The target is an iron-sulfur cluster assembly protein.

Target sequence: MLKSLIVRNNLFTITKRLYHPNVIEHYTNPRNVGSLDKNQSNVGTGLVGAPACGDVMKLQIEVDDKTGIIENVKFKTFGCGSAIASSSYVTELVRGITVDEAAKIKNTEIAKKLSLPPVKLHCSMLAEDAIKAAIRDYKSKRNSTNLA

Starting binder: SREAIEAWLERVAREVERIEDLEFNRAARRISEEFLRMKLRGFSPEEAREFLAEFRRIFDEREERLLNQ

In silico complex, binder last:
């Protein structure tokens, strides 16, 4: 029986194998942490929370009004490491595509790419909610600016 | 359990120190308070009040610092 060898020598390695490398990378080196000026007309802000887990995510997109392309993205998260990873991944997924394309992103895509365990699936749902809220905010501001 | 709530409050206290945005702090407070209230349903009213008071103190202190920047 080789169970003692596995426990003794590979516990650190087994722990790393429980998480997809993309989750570890985004948690360790989160991309696009920060904020944008929410008062700018070309910035959309999504501020969402999940009371069942106590996680909060703010996602901000800066959009080129002429092309609809998301040119800059920033996020902040209050919550667990999977929430950080989901937010970081979403910022990279949406940068450089149009707001219409970004609106089609589904939590299942995020969860699949990050190989999220079942107990952390709510993080991918929160990330989808955040991008959709940011897009809604941007479009609301654009409509108000057009009236001026 | 009481120990789980205490550990969660310690994590909240650490996470709150990284909040630099007043609106974000208020959102985090609102969502986390709702979470805490759900977890406190099994506690006596006196214990629940104690935990909520500590929770509110953590966020009140952060809000004051954000307002004074």
């Amino acid at each position: 029986m080789l169970k003692s060898l596995i426990v003794r020598n590979n516990l650190f390695t087994i722990t790393k194998r429980l998480y997809h490398p993309n989750v570890i990378e985004h948690y360790t080196n989160p991309r696009n942490v920060g904020s944008l000026d929410k008062n700018q007309s070309n910035v959309g802000t999504g501020l969402v929370g999940a009371p069942a887990c106590g996680d909060v995510m703010k996602l901000q997109i800066e959009v080129d009004d002429k092309t609809g392309i998301i040119e800059n993205v920033k996020f902040k998260t209050f919550g667990c490491g999977s929430a950080i990873a989901s937010s970081s991944y979403v910022t990279e997924l949406v940068r450089g595509i149009t707001v219409d394309e970004a609106a089609k992103i589904k939590n299942t895509e995020i969860a699949k790419k990050l190989s999220l365990p079942p107990v952390k699936l709510h993080c991918s749902m929160l990330a989808e909610d955040a991008i959709k809220a940011a897009i809604r905010d941007y479009k609301s501001k654009r409509n108000s600016t057009n009236l001026a | 359990s009481r120990e789980a709530i205490e550990a969660w409050l310690e994590r909240v206290a650490r996470e709150v120190e990284r909040i630099e945005d007043l609106e974000f702090n208020r959102a985090a407070r609102r969502i986390s308070e709702e979470f805490l209230r759900m977890k406190l349903r099994g506690f006596s009213p006196e214990e629940a009040r104690e935990f909520l008071a500590e929770f509110r103190r953590i966020f009140d202190e952060r809000e004051e610092r954000l307002l004074n920047q």

All structures and binding outcomes here are computed predictions, and none has been measured in an experiment.

The first candidate edits a binder loop with I19M and D21E, and predicted affinity drops sharply. In the starting design, Ile19 rests against the target's Phe78 and Asp21 forms a salt bridge with the target's Lys58. Both replacements are longer and more flexible, which might unsettle the loop. The candidate has no reliable modelled position on the target, though, so the cause is uncertain.

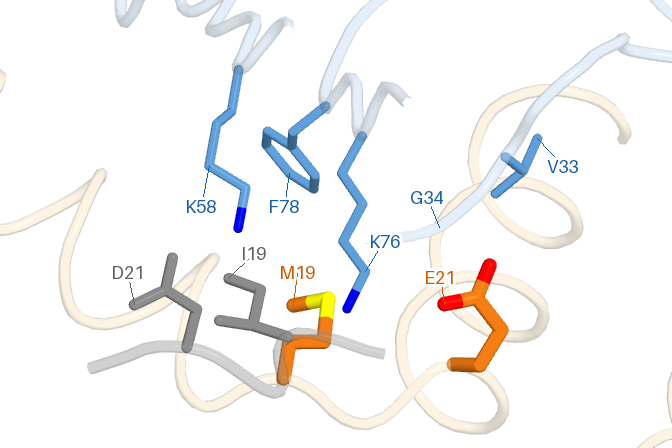
I19M and D21E near the target's Lys58, Lys76 and Phe78, with old side chains in gray, new ones in orange and target residues in blue. In every panel, a dashed line is a polar contact in that particular model; a bond that most other predictions lack is treated as absent in the text.

For A28E and F35M, both in the binder's second helix, the predicted outcome is a large loss against the starting design. Ala28 originally touches the target's Phe78, while Phe35 covers the target's stretch from Pro51 to Gly54. The edited binder cannot be placed with confidence. A charge beside an aromatic ring could be costly, as could trading a broad ring for a flexible chain.

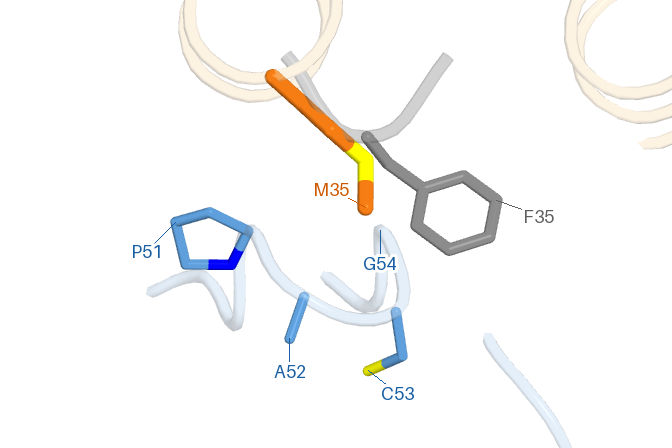
F35M with the target's Pro51, Ala52, Cys53 and Gly54.

With E15L and E23Q introduced, predicted affinity falls. Leu15, in the first helix, touches the target's Phe78 just as the glutamate did. Gln23, in the second helix, stays against the target's Leu47 but lacks the charge that let Glu23 pair with the target's Lys38. That missing salt bridge is the likeliest explanation, though Leu15 may contribute.

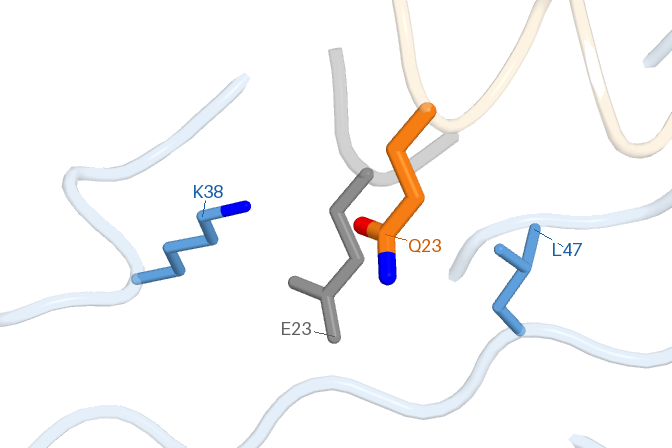
E23Q with the target's Lys38 and Leu47.

Put simply, E34I and F35V are predicted to make the binder stick much less tightly. Glu34 and Phe35 normally lie against the target loop around Pro51, and no dependable pose emerges without them. Valine has far less reach than phenylalanine, and both new residues branch close to the backbone, which tends to suit helices poorly.

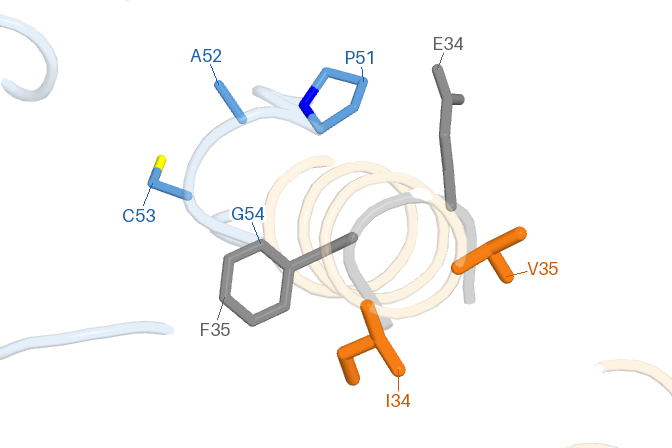
E34I and F35V, laid onto the earlier design's pose, with the target's Pro51 to Gly54.

Here's what D21E and F35L do to the binder: they greatly lower its predicted affinity. These are conservative edits, keeping the negative charge that faced the target's Lys58 and the hydrophobic character that faced its Pro51 loop, yet the placement becomes unreliable. Length and shape may matter as much as chemical class, although the pair doesn't reveal at which position.

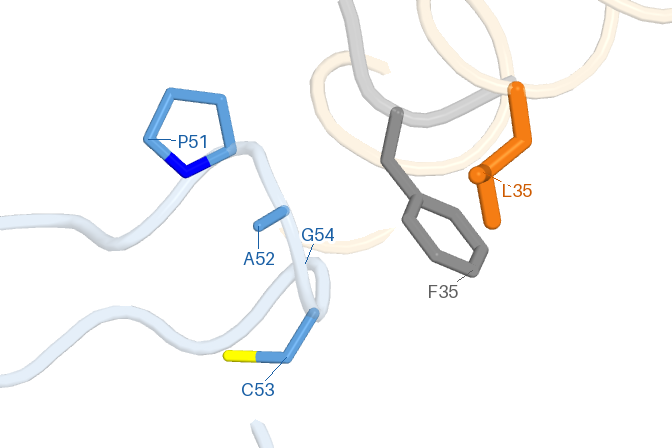
F35L, laid onto the earlier design's pose, with the target's Pro51 to Gly54.

The predicted result of I19V and E23N is a loss relative to the starting design. Val19 still reaches the target's Phe78. Asn23, shorter than glutamate and neutral, gives up both the salt bridge to the target's Lys38 and the contact with its Leu47. This suggests that position 23 benefits from both charge and reach.

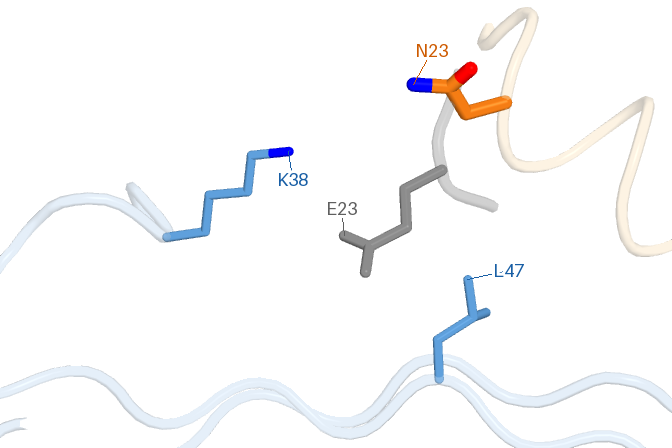
E23N with the target's Lys38 and Leu47.

Once E15D and F24W are in place, modelled affinity declines. Asp15 keeps its contact with the target's Phe78. Phe24, in the second helix, had nestled among Leu47, Val56, Lys58, Lys76, Thr77 and Phe78 on the target's strands. Trp24 loses Val56 and Phe78, and the binder's Ile31 slips off the target's Gly54. The larger ring probably sits differently and nudges the helix.

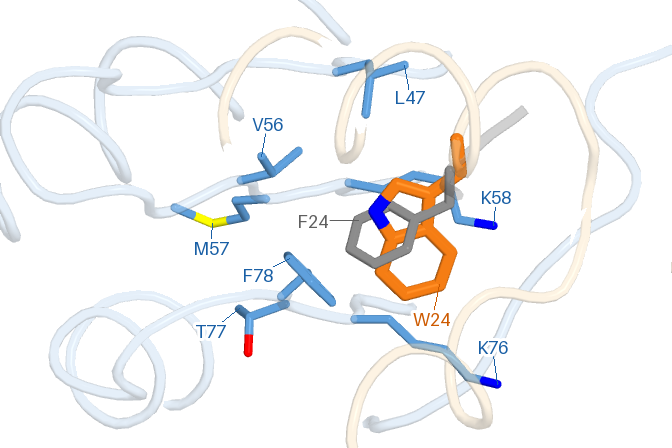
F24W among the target's Leu47, Val56, Lys58, Lys76, Thr77 and Phe78.

E23H and F59H are expected to leave the binder holding on far more weakly. Histidine cannot supply the negative charge that Glu23 offered the target's Lys38. Phe59, in the third helix, only grazes the target's Phe78, so a more polar ring there might instead disturb the binder's own packing. The new pose is too uncertain to test either idea.

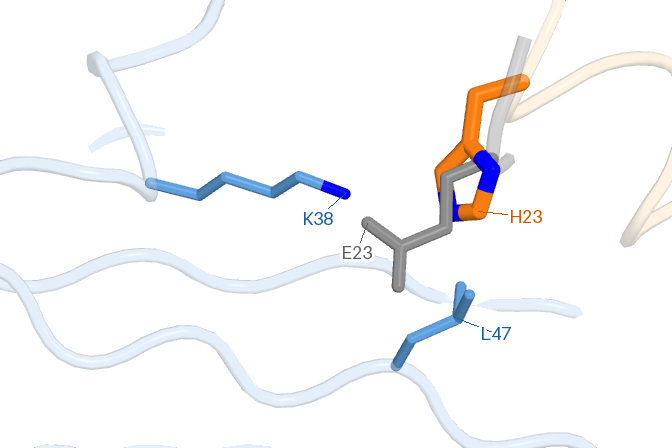
E23H with the target's Lys38 and Leu47.

Pairing E23H with F24M also cuts predicted affinity steeply. His23 touches the target's Leu47 but makes no salt bridge with Lys38. Met24 keeps the target's Val56, Thr77 and Phe78 while losing Leu47, Lys58 and Lys76. A slim side chain apparently cannot span this patch as a flat ring does, including the hydrocarbon stems of the lysines.

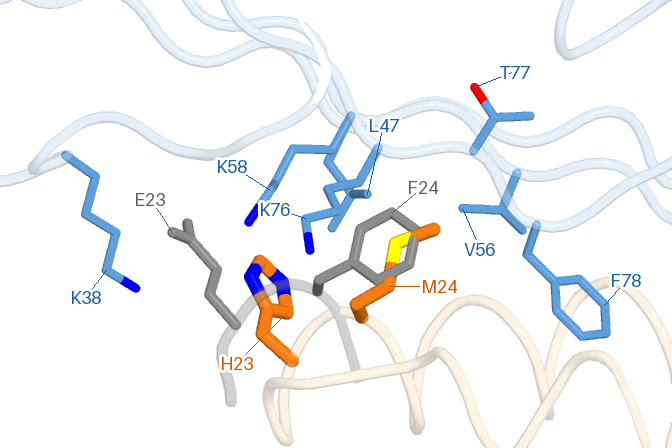
E23H and F24M with the target's Lys38, Leu47, Val56, Lys58, Lys76 and Phe78.

For E15Q and E17A, both in the first helix, the predicted outcome is a gain. Gln15 stays against the target's Phe78 and adds a hydrogen bond to the backbone of its Gly79. Glutamine's amide can donate such a bond, which a charged glutamate cannot. Nearby, the binder's Ser32 comes into contact with Phe78 as Ile19 leaves it.

Position 17 has no lasting target contact before or after. The hydrogen bond is therefore a plausible source of the gain, but alanine might also help by stabilizing the helix. Both edits carry forward, and this becomes the best design so far.

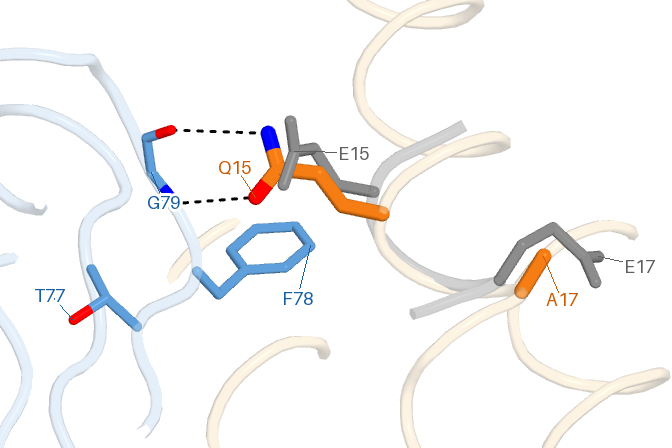
E15Q and E17A with the target's Thr77, Phe78 and Gly79.

With D21R and F24L added to that design, predicted affinity plunges. Arginine puts a positive charge where Asp21 paired with the target's Lys58, and leucine removes the ring that spread across the target's strands. No trustworthy pose results, so charge repulsion and poorer packing both remain possible explanations.

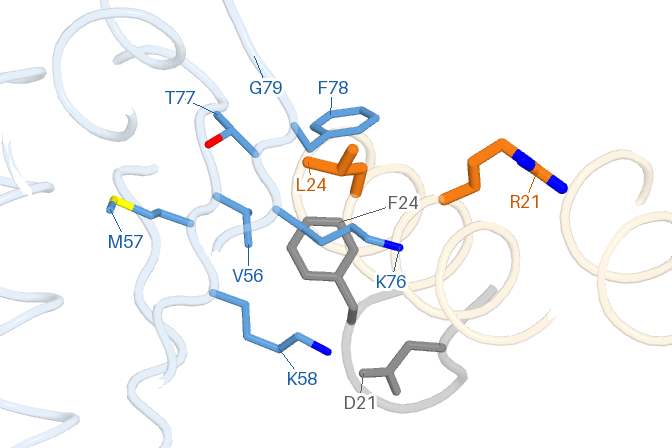
D21R and F24L, laid onto the earlier design's pose, with the target's Val56, Lys58, Lys76 and Phe78.

In short, I31N and F35H should make the binder stick far less tightly, according to the prediction. Ile31, in the second helix, lies across the target's Gly49, Ala50, Pro51, Gly54 and Val56, and Asn31 loses Gly49 and Ala50. His35 stays on the target's Cys53 and Gly54 and forms a hydrogen bond to the backbone of Ala52. That bond seemingly cannot repay the cost of putting two polar side chains on a largely nonpolar surface.

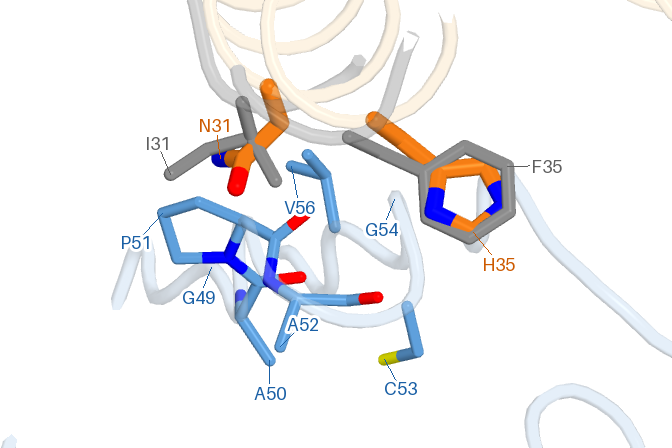
I31N and F35H with the target's Gly49 to Gly54 and Val56.

Here's what I31T and E34Q do: they leave predicted affinity about the same. Thr31 keeps all of isoleucine's target contacts, perhaps because it shares the branched shape and retains a methyl group, unlike asparagine. Gln34 still leans on the target's Pro51, suggesting that this contact needs no charge. With no clear gain, neither edit is kept.

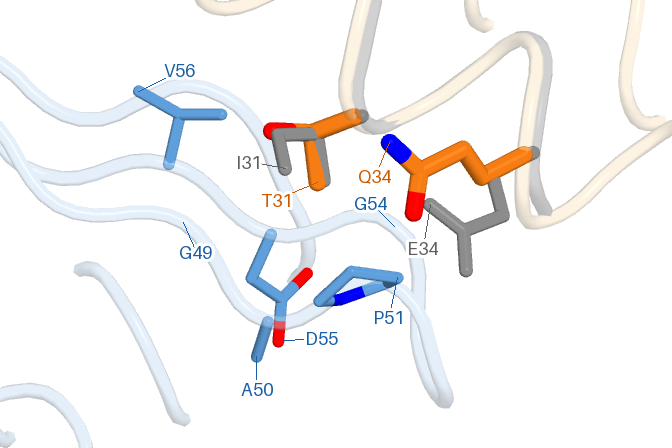
I31T and E34Q with the target's Gly49, Ala50, Pro51, Gly54 and Val56.

Compared with the best design so far, E23Q and F24W bring a heavy predicted loss. Gln23 holds neither Lys38 nor Leu47 on the target, and Trp24 loses the target's Leu47 and Met57. The binder's Ile31 shifts from Gly49, Ala50 and Pro51 toward Leu47, while its Val16 picks up Phe78 and its Phe35 picks up Pro51. As before, tryptophan appears to rearrange the interface without improving the fit.

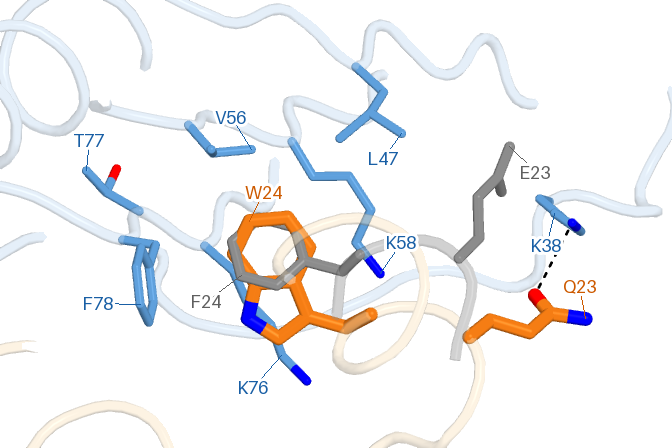
E23Q and F24W with the target's Lys38, Leu47, Val56, Lys58, Lys76 and Phe78.

When E23S and S32T enter the second helix, computed affinity falls a long way. Small, neutral Ser23 loses the target's Lys38 and Leu47. Thr32 keeps the target's Phe78 and adds Gly54, and the binder's Val16 and Ile19 also meet Phe78. The extra packing may be too little to offset the loss at position 23, or the bulkier threonine may carry its own cost.

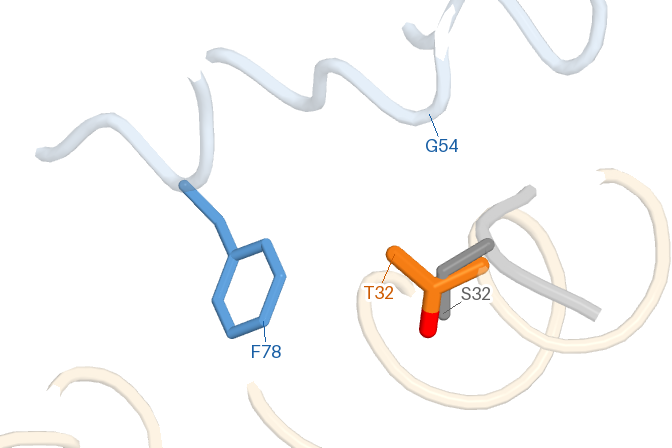
S32T with the target's Gly54 and Phe78.

E23D and F24Y are predicted to loosen the binder's grip. Asp23 preserves the salt bridge to the target's Lys38, which the binder's Asp21 now joins, but it no longer reaches Leu47. Tyr24 makes hydrogen bonds to the backbone of the target's Thr77 and Phe78 while losing Met57 and Lys58, and Ile31 lets go of the target's Ala50. The new polar contacts appear not to make up for the lost packing.

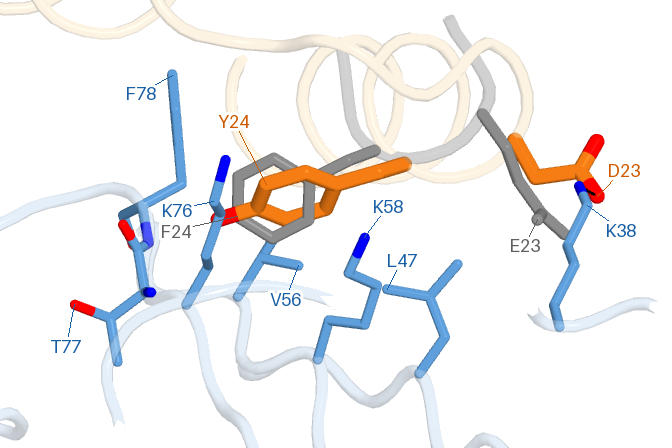
E23D and F24Y with the target's Lys38, Leu47, Lys58, Thr77 and Phe78.

Here's what W8Y and F43M do to the binder: they raise its predicted affinity. Position 8 is in the first helix and position 43 is in a loop, and neither makes persistent contact with the target before or after. The contacts don't explain this gain, though an effect on the binder's own fold is possible. Both edits are kept.

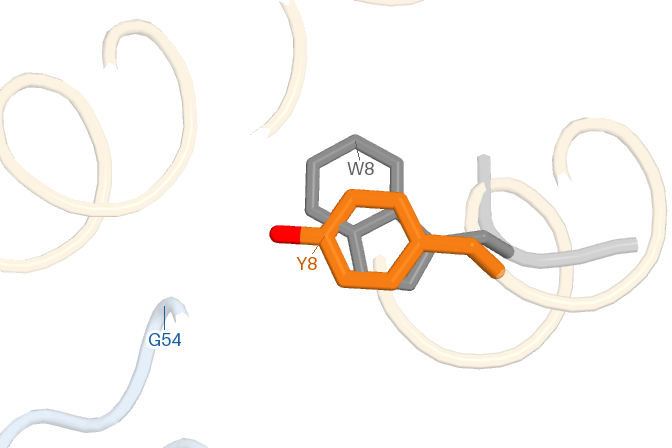
W8Y with the target's Gly54.

That candidate is the best design overall. It carries W8Y, E15Q, E17A and F43M, has a confidently modelled interface, and is predicted to bind far better than the starting design.

Final binder: SREAIEAYLERVARQVARIEDLEFNRAARRISEEFLRMKLRGMSPEEAREFLAEFRRIFDEREERLLNQ

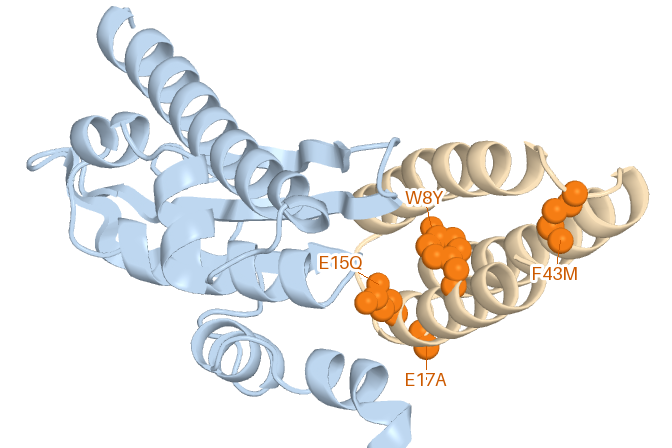
The whole final complex, with the target in pale blue, the binder in pale orange and side chains that differ from the start as orange spheres.

So what does this target want from a binder? Since the edits came in pairs, the lessons for single positions are inferences. The predictions favor a second helix with phenylalanine at 24, spread over the target's Leu47, Val56, Lys58 and Lys76 to Phe78, and another phenylalanine at 35, covering Ala52 to Gly54. Between them, position 31 suits a branched side chain, isoleucine or threonine, while 34 accepts glutamate or glutamine against the target's Pro51.

They also favor two acids facing the target's lysines: Asp21 for Lys58, and Glu23, which has both the charge for Lys38 and the length for Leu47. The target's Phe78 is surrounded by the binder's Val12, Gln15, Phe24, Ala28, Ser32 and Phe59, with glutamine at 15 adding a hydrogen bond to the backbone of Gly79.

The changes to avoid, on these predictions, are replacing Phe24 or Phe35, even with another aromatic, shortening or neutralizing Glu23, and lengthening Asp21 or reversing its charge. New hydrogen bonds are not favored when hydrophobic coverage is given up with them. Positions away from the interface deserve attention too, since editing 8 and 43 together improves predicted binding.